# Nanobody design against an alphaproteobacterial NifU N-terminal domain protein

The target is the NIF system FeS cluster assembly NifU N-terminal domain-containing protein from Alphaproteobacteria.

Target sequence: MANELYQKQIIELARESRKRTRIDAPDTTIRFDNPLCGDRIDLDFLIEDGRISDIGFKVRGCALCEASSELLAQNANGYQLQELNTVGSKLSDYLVGKIENPDWEGFEVFEPVKSVPPRHECVLLPFNAIKKVI

Starting nanobody, numbered sequentially along the chain: QVQLVESGGGLVQAGGSLRLSCAASGITISDYDMAWYRQDPGKQRALVARIGSRGYTLYDDSVKGRFTISRDNAKNTVHLQMNSLKPEDTAVYYCNAYNKKTKDDYWGQGTQVTVSS

Here is the predicted structure of the unmutated complex.
Amino acid sequence: MANELYQKQIIELARESRKRTRIDAPDTTIRFDNPLCGDRIDLDFLIEDGRISDIGFKVRGCALCEASSELLAQNANGYQLQELNTVGSKLSDYLVGKIENPDWEGFEVFEPVKSVPPRHECVLLPFNAIKKVI
Amino acid sequence: QVQLVESGGGLVQAGGSLRLSCAASGITISDYDMAWYRQDPGKQRALVARIGSRGYTLYDDSVKGRFTISRDNAKNTVHLQMNSLKPEDTAVYYCNAYNKKTKDDYWGQGTQVTVSS
């Protein structure tokens, strides 16, 4: 029952992610290709007064990668880029059970992924991309 | 009319403590990410600490372990407990409220913190 609701929400987020576009003249672009599974993400940011003001992206991966990228775009405005590394670390801690509640609205859709460790990398893709550069 | 009013700043000796308070009116802070920023003369405002609407906290490395941000949604207030103060903590401190959904962005007037040796 709860897992079916979360699966539907993941699929809906993934569909929303596919409507996102790249930013034509971004302040920062971050690219990551995962050579193990072929997942790829391009993240574009506009920055105003040291904080994210807009996000564009293109992701190639599973629905989990897509849903995670969409949640990044829905939540990251107002954050500094380096803060996203902390957000990613806390999401990783949530997935492995070190913390009970994720901080960003929407991350709870990944509750069913906690029991599927090989899929944690999919959820973390956009944050791992940011960590590699920032 | 939205207002963020900081208080609790002042002059303190190095090693001392201050507690900054930010009282919000015109908004319900439970919907907002709250933060403290500092500003040095001629520089951009820099994040000191953030507390998200659901309790996420982040601290600048220079204050981690010394400062604690907290929120009291019932009283519509945010606090910054500043312990083990150093002269380099001297700055004007600003309260910030940001709503990720509406992109509303509000700032207080600032409160001076001065740490003497």
């Amino acid at each position: 029952m709860a897992n079916e609701l979360y699966q539907k929400q993941i699929i809906e987020l993934a569909r929303e992610s596919r409507k996102r576009t790249r930013i034509d003249a971004p302040d920062t672009t971050i690219r990551f290709d995962n050579p193990l599974c072929g997942d790829r993400i391009d993240l574009d940011f506009l920055i105003e007064d040291g904080r994210i003001s807009d996000i564009g992206f293109k992701v190639r991966g599973c629905a989990l990668c897509e849903a995670s990228s969409e949640l990044l775009a829905q939540n990251a405005n107002g954050y500094q880029l380096q803060e996203l590394n902390t957000v990613g670390s806390k999401l990783s801690d949530y997935l492995v059970g070190k913390i009970e509640n994720p901080d960003w609205e929407g991350f709870e859709v990944f509750e069913p992924v906690k029991s599927v460790p090989p899929r944690h990398e999919c959820v973390l893709l956009p944050f791992n991309a940011i960590k590699k550069v920032i | 009319q939205v207002q963020l009013v900081e208080s609790g700043g002042g002059l303190v000796q190095a090693g001392g403590s201050l507690r900054l308070s930010c009282a919000a009116s015109g908004i319900t802070i439970s919907d907002y990410d709250m933060a403290w920023y500092r500003q040095d003369p001629g520089k951009q405002r820099a994040l000191v600490a953030r507390i998200g609407s659901r309790g996420y906290t982040l601290y600048d490395d220079s204050v981690k372990g010394r400062f604690t941000i907290s929120r009291d949604n019932a009283k519509n207030t945010v606090h910054l407990q500043m312990n083990s103060l150093k002269p380099e903590d001297t700055a004007v401190y600003y309260c910030n409220a940001y709503n990720k959904k509406t992109k509303d962005d509000y700032w207080g007037q600032g409160t001076q913190v001065t740490v003497s040796s």

All structures and outcomes described here are predictions from a structural model and have not been verified by experiment.

## Positions across the three CDR loops

The first design combines T28S in CDR1 with D104A in CDR3, and ranks higher than the starting nanobody. Neither position touches the target consistently before or after, although binder R54 now rests against target W104. The contacts do not explain the gain or assign it to either replacement. Both are carried into the template, the best design so far, on which each new design is built and against which it is compared.

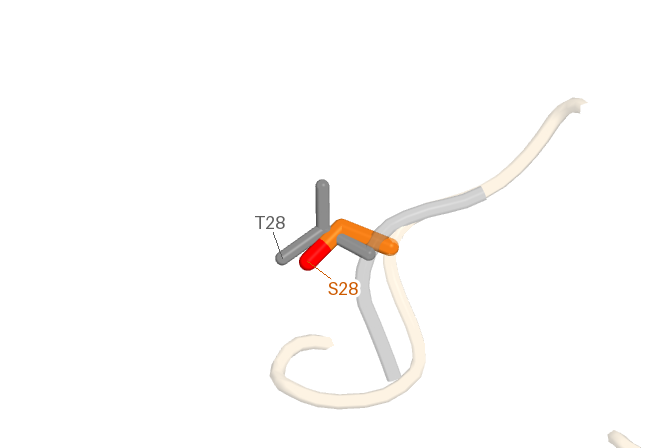
T28S, with no target residue near enough to draw; in the close-ups, old side chains are gray, new ones orange and target residues blue. Here and below, any dashes link polar atoms that lie close in one sampled model; the discussion ignores those that don't recur across predictions.

Y98K, in CDR3, brings a large predicted loss. The tyrosine lies against target N77 and G78, whereas with lysine the model cannot place the nanobody reliably. A flat ring probably covers this exposed stretch of loop better than a flexible, charged chain can.

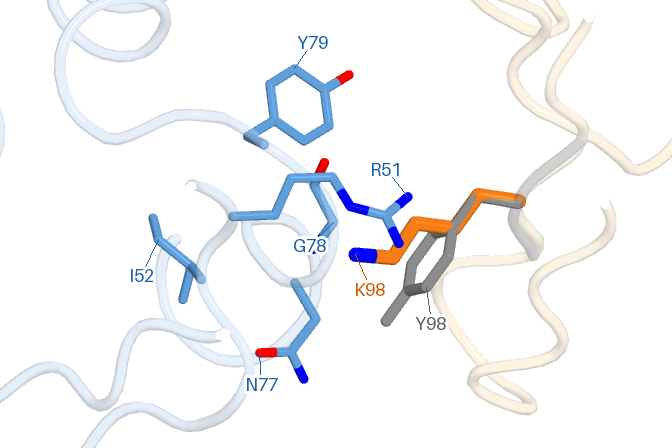
Y98K laid onto the template's pose, near target R51, N77, G78 and Y79.

A design pairing Y56L in CDR2 with D105E in CDR3 ranks far lower and has no dependable binding pose. In the template, Y56 is surrounded by target Y79, T86, V87, K90 and D103, while D105 forms a salt bridge with target R51. Leucine gives up the aromatic ring and glutamate lengthens the acid's reach, so either could be responsible.

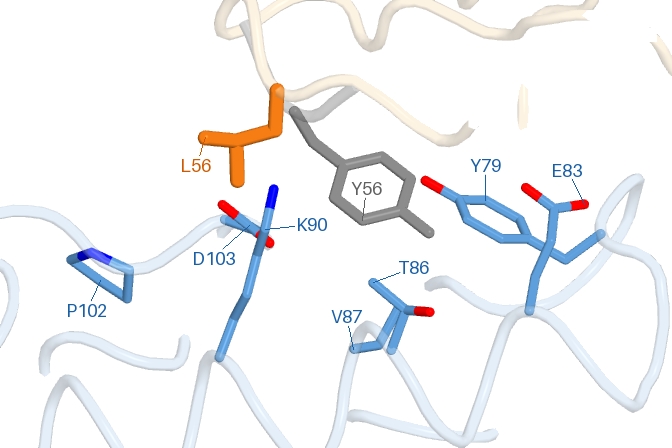
Y56L laid onto the template's pose, among target Y79, T86, V87, K90 and D103.

With D33S in CDR1 and L58E in CDR2, predicted binding is much weaker, and the pose is again uncertain. D33 only grazes target Y79, but L58 sits against target E83 and T86. Placing an acid beside E83 is a plausible source of repulsion, though its effect cannot be separated from that of D33S.

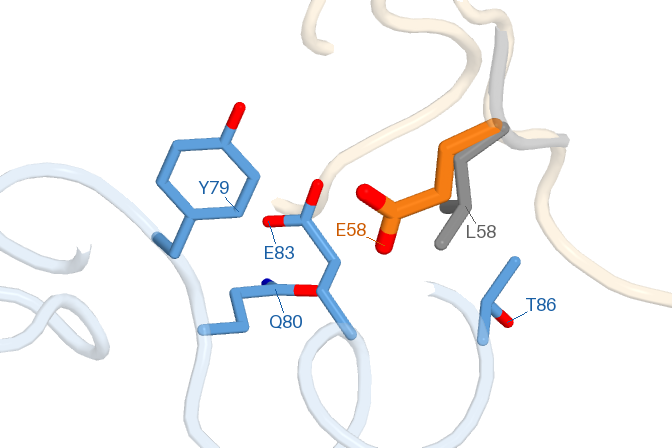
L58E laid onto the template's pose, beside target E83 and T86.

## CDR2 and its neighbors

R54K leaves the ranking essentially unchanged. The arginine touches target W104 and E105, hydrogen-bonds to the W104 backbone and forms a salt bridge with E108. Lysine retains only the contact with E105, while nearby contacts shift a little. The arginine's polar bonds therefore seem to contribute little overall, and the template keeps R54.

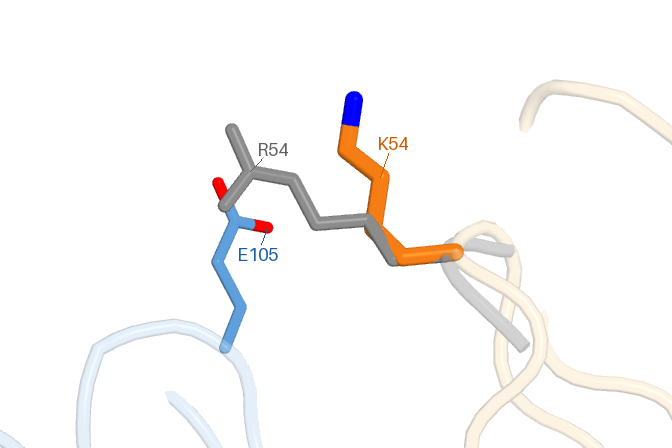
R54K beside target E105, with the template laid onto the new pose.

The predicted effect of R50V is negative. R50 lies along target Y79 and E83, forms a salt bridge with the latter and hydrogen-bonds to the backbone of G78. Valine can make neither bond, and the nanobody adopts a different pose in which V50 meets target Q9. This suggests that the arginine helps to fix where the binder sits.

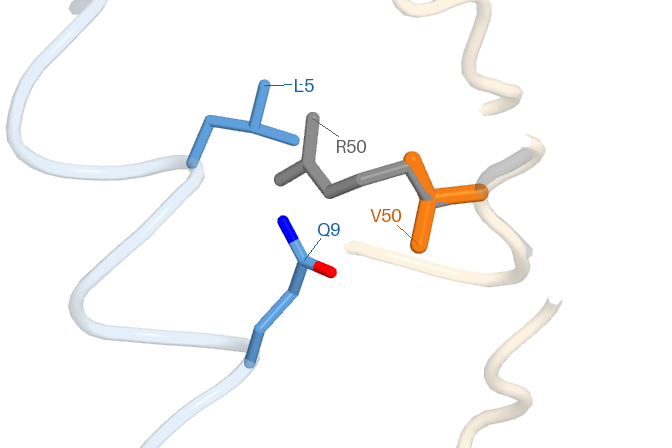
R50V near target L5 and Q9, with the template laid onto the new pose.

Combining D33Q with Y56L is expected to give a much weaker binder, for which no convincing pose emerges. The replacements alter a glancing contact with target Y79 and remove the ring that lies between Y79, V87 and K90. Both designs containing Y56L fare badly, which casts suspicion on the leucine without isolating it.

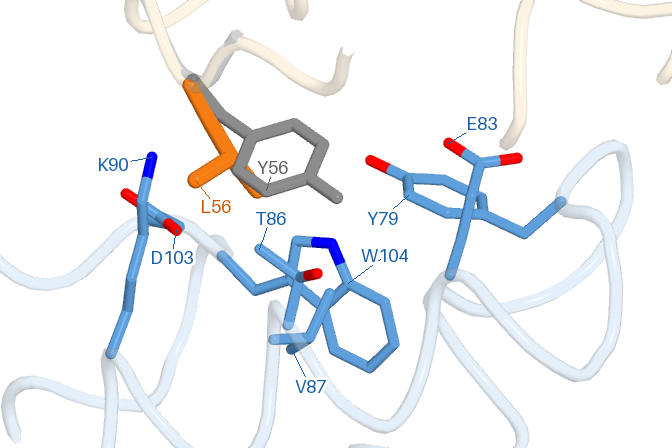
Y56L laid onto the template's pose, with target Y79, V87, K90, D103 and W104 around it.

R50Y together with K100H, in CDR3, produces a large predicted loss and leaves the binding mode unresolved. Tyrosine cannot reproduce the salt bridge from R50 to target E83. Histidine is shorter than K100 and may not reach target N75, which the lysine touches and hydrogen-bonds. The share due to each replacement is unknown.

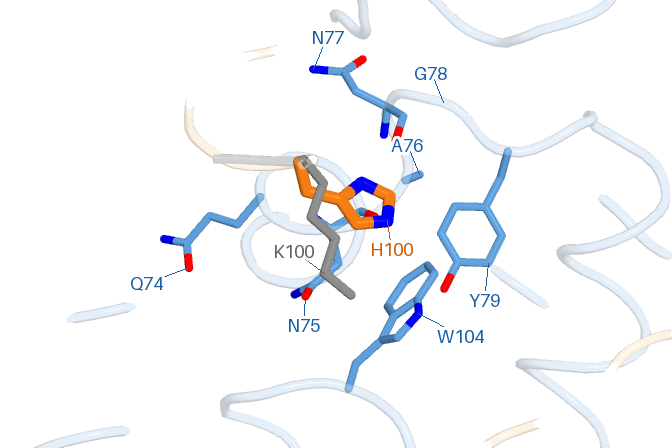
K100H laid onto the template's pose, near target Q74, N75 and N77.

S53T, in CDR2, ranks about level with the template and is not kept. The binder's serine has no persistent target contact, and threonine merely brushes target E105. Despite small rearrangements among its neighbors, the extra methyl group appears to be tolerated at this edge of the interface.

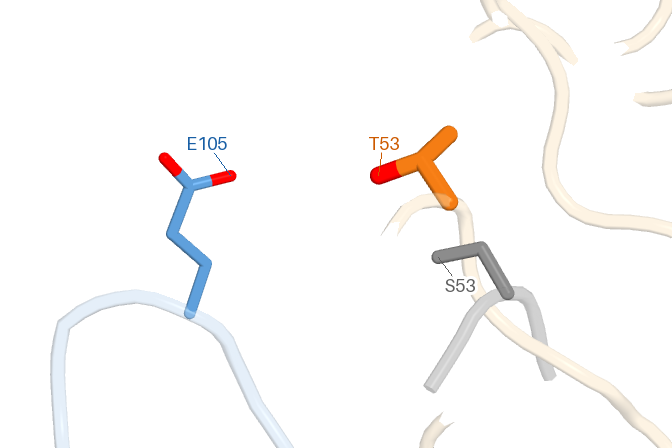
S53T beside target E105.

Predicted binding is also little changed by Y56F, which is not carried forward. Phenylalanine keeps the contacts with target V87, K90 and D103 but loses those with Y79 and T86, and binder L58 now reaches Y79. The hydroxyl thus looks dispensable in this template, with the ring presumably doing most of the work.

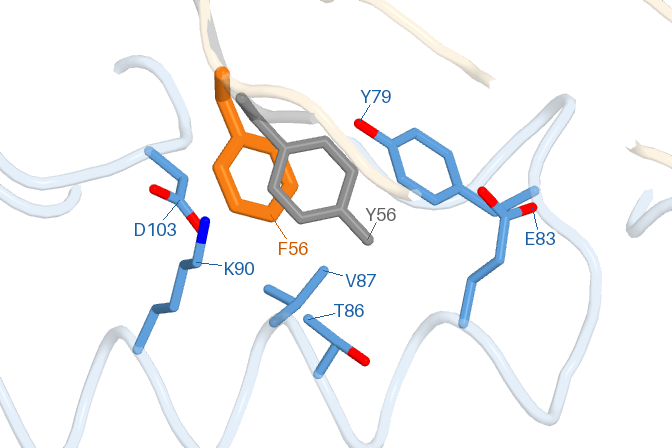
Y56F among target Y79, T86, V87, K90 and D103.

The design carrying Y56K and L58N ranks far lower, and its placement on the target is unreliable. Both original side chains cover the target helix that includes E83, T86 and V87. Polar substitutes would offer it less nonpolar surface, and K56 might also be repelled by target K90, but the two effects cannot be told apart.

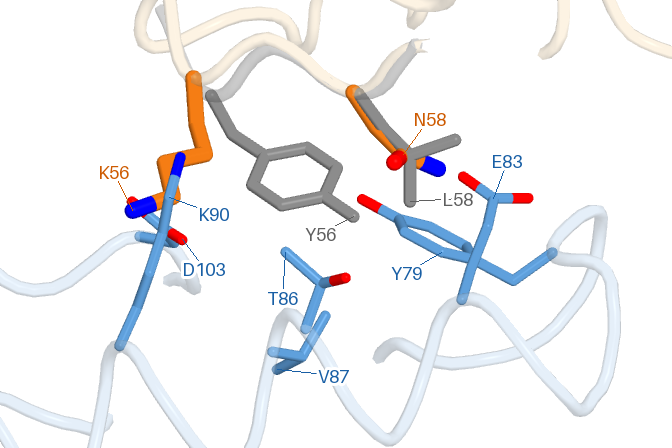
Y56K and L58N laid onto the template's pose, facing target E83, T86, V87 and K90.

## The charged pairs at target R51 and E83

D105S causes a large predicted loss, with no trustworthy pose remaining. The binder's aspartate pairs with target R51, and a neutral serine cannot supply that salt bridge. Because this replacement is made alone, it is good evidence that the model depends on the aspartate, probably for its charge.

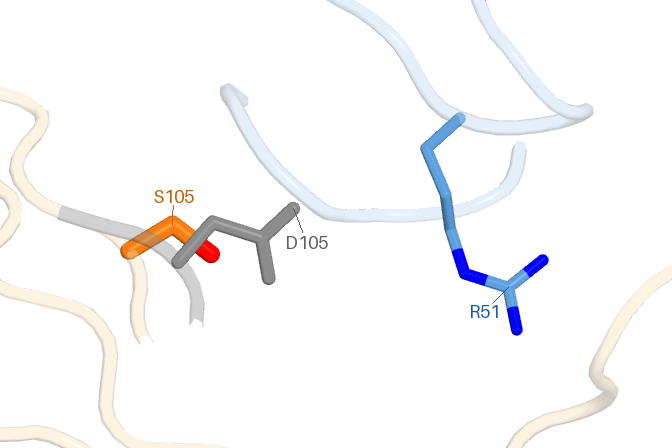
D105S beside target R51.

When R50K is joined with D105R, predicted binding is far weaker and the model settles on no clear pose. Lysine preserves the positive charge facing target E83 but has fewer hydrogen-bond donors than arginine. D105R would set a positive charge against target R51. Given the result of D105S, that reversal could be enough, so the tolerance for K50 remains open.

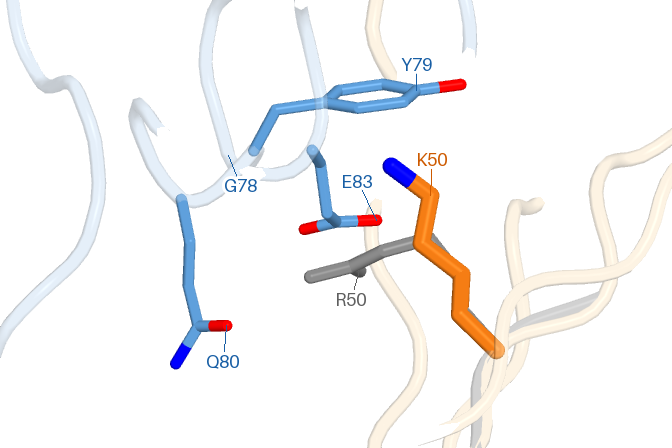
R50K laid onto the template's pose, near target G78, Y79 and E83.

## CDR2 along the target's 103–105 loop and 82–90 helix

R54F yields a large predicted gain and enters the template. The salt bridge to target E108 and the hydrogen bond to the W104 backbone disappear, and the phenyl ring instead lies across target D103, W104 and E105. Binder Y56 also loses contact with T86 and K90. Since lysine makes no difference here and phenylalanine helps, this loop seems to reward a broad nonpolar face more than a complementary charge, despite its acidic residues.

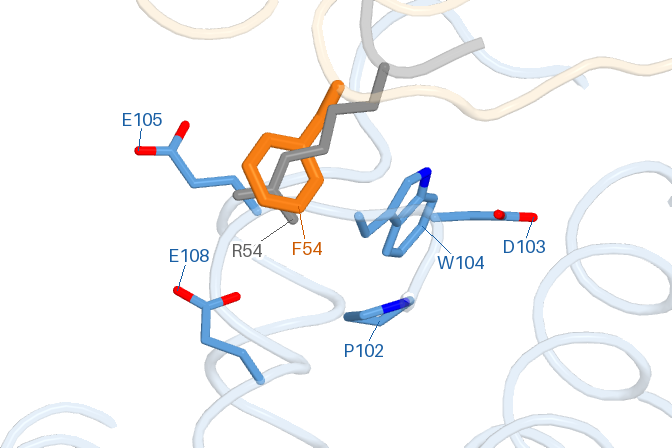
R54F beside target P102, D103, W104, E105 and E108.

With L58W, the design ranks higher again, and the tryptophan is retained. It touches the same target residues as leucine, E83 and T86, but its larger ring probably covers them more fully. Binder Y56 also gains a backbone-to-backbone hydrogen bond with target D103, so part of the benefit may come from better seating of CDR2.

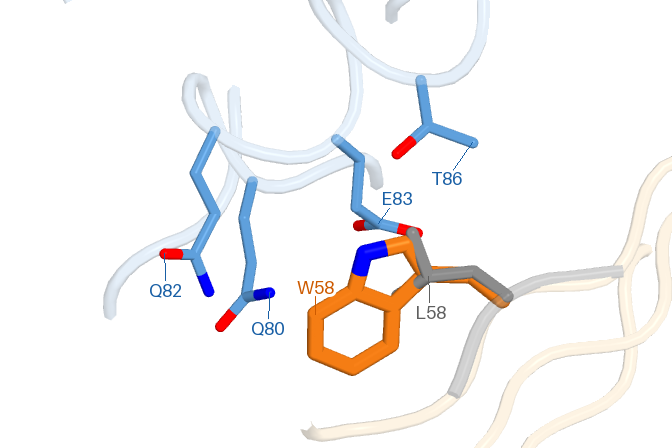
L58W near target Q80, Q82, E83 and T86.

G52Y, also in CDR2, is expected to be a much weaker binder. Glycine makes no lasting target contact, whereas the new tyrosine touches target Y79 and hydrogen-bonds to E83. Binder Y56 loses those very interactions, and new contacts elsewhere do not compensate. The added ring apparently competes for space that Y56 already uses, and it may also strain a backbone suited to glycine.

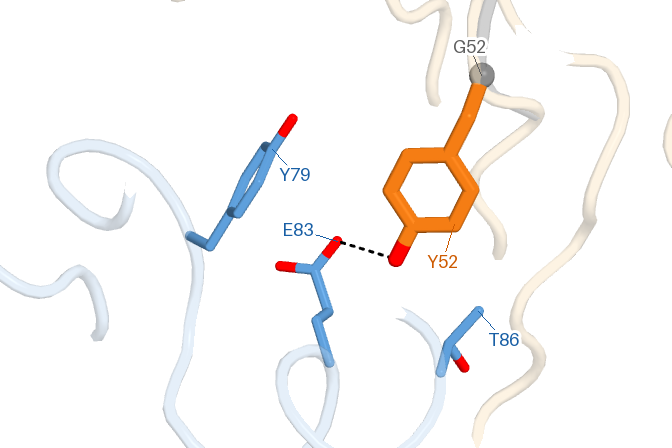
G52Y near target Y79, E83 and T86, with the template laid onto the new pose.

The predicted effect of W58S is negative. Serine hydrogen-bonds to target E83 but gives up the tryptophan's packing against E83 and T86, and binder Y56 shifts its contacts from E83 to T86 and W104. As with the comparison between leucine and tryptophan, surface coverage seems to matter here, more than an added polar bond.

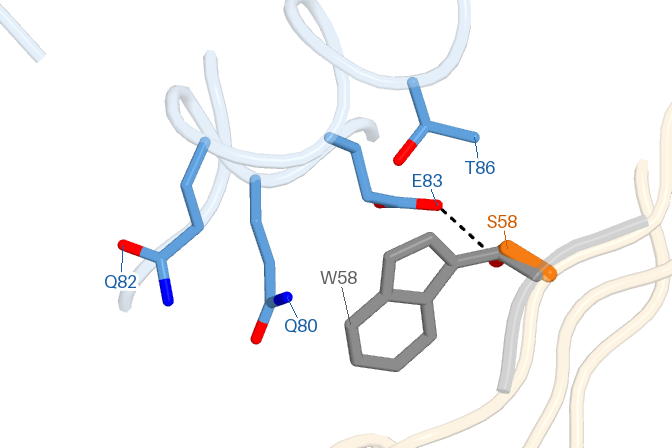
W58S near target Q80, Q82, E83 and T86.

## What the target favors in a binder

The best design overall carries T28S, D104A, R54F and L58W. It ranks far higher than the starting nanobody, and its interface is modelled with confidence.

Its sequence is: QVQLVESGGGLVQAGGSLRLSCAASGISISDYDMAWYRQDPGKQRALVARIGSFGYTWYDDSVKGRFTISRDNAKNTVHLQMNSLKPEDTAVYYCNAYNKKTKADYWGQGTQVTVSS

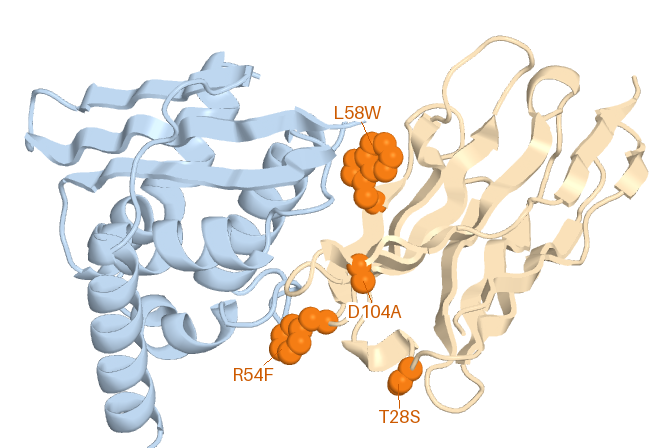
The whole final complex, with the target pale blue, the binder pale orange and side chains that differ from the start shown as orange spheres.

The predictions favor an aromatic CDR2. Position 54 does best with phenylalanine across target D103, W104 and E105. Position 56 accepts tyrosine or, in the earlier template, phenylalanine near target V87 and D103, and position 58 prefers tryptophan over target E83 and T86. In CDR3, Y98 supplies a further ring against target N77 and G78.

The predictions also favor keeping two charged anchors: binder R50, paired with target E83 and bonded to the G78 backbone, and binder D105, paired with target R51. Binder K100 at target N75 and D33 at target Y79 are reasonable to retain, although neither is tested alone.

The changes to avoid, according to the model, are removing either anchor's charge, exchanging Y98 for lysine, shrinking position 58 to serine and crowding position 52 with tyrosine. Nonaromatic residues at 56 are suspect, though they appear only alongside other replacements. For this target, a new hydrogen bond is not by itself a sign of stronger predicted binding, particularly when it displaces a well-placed ring.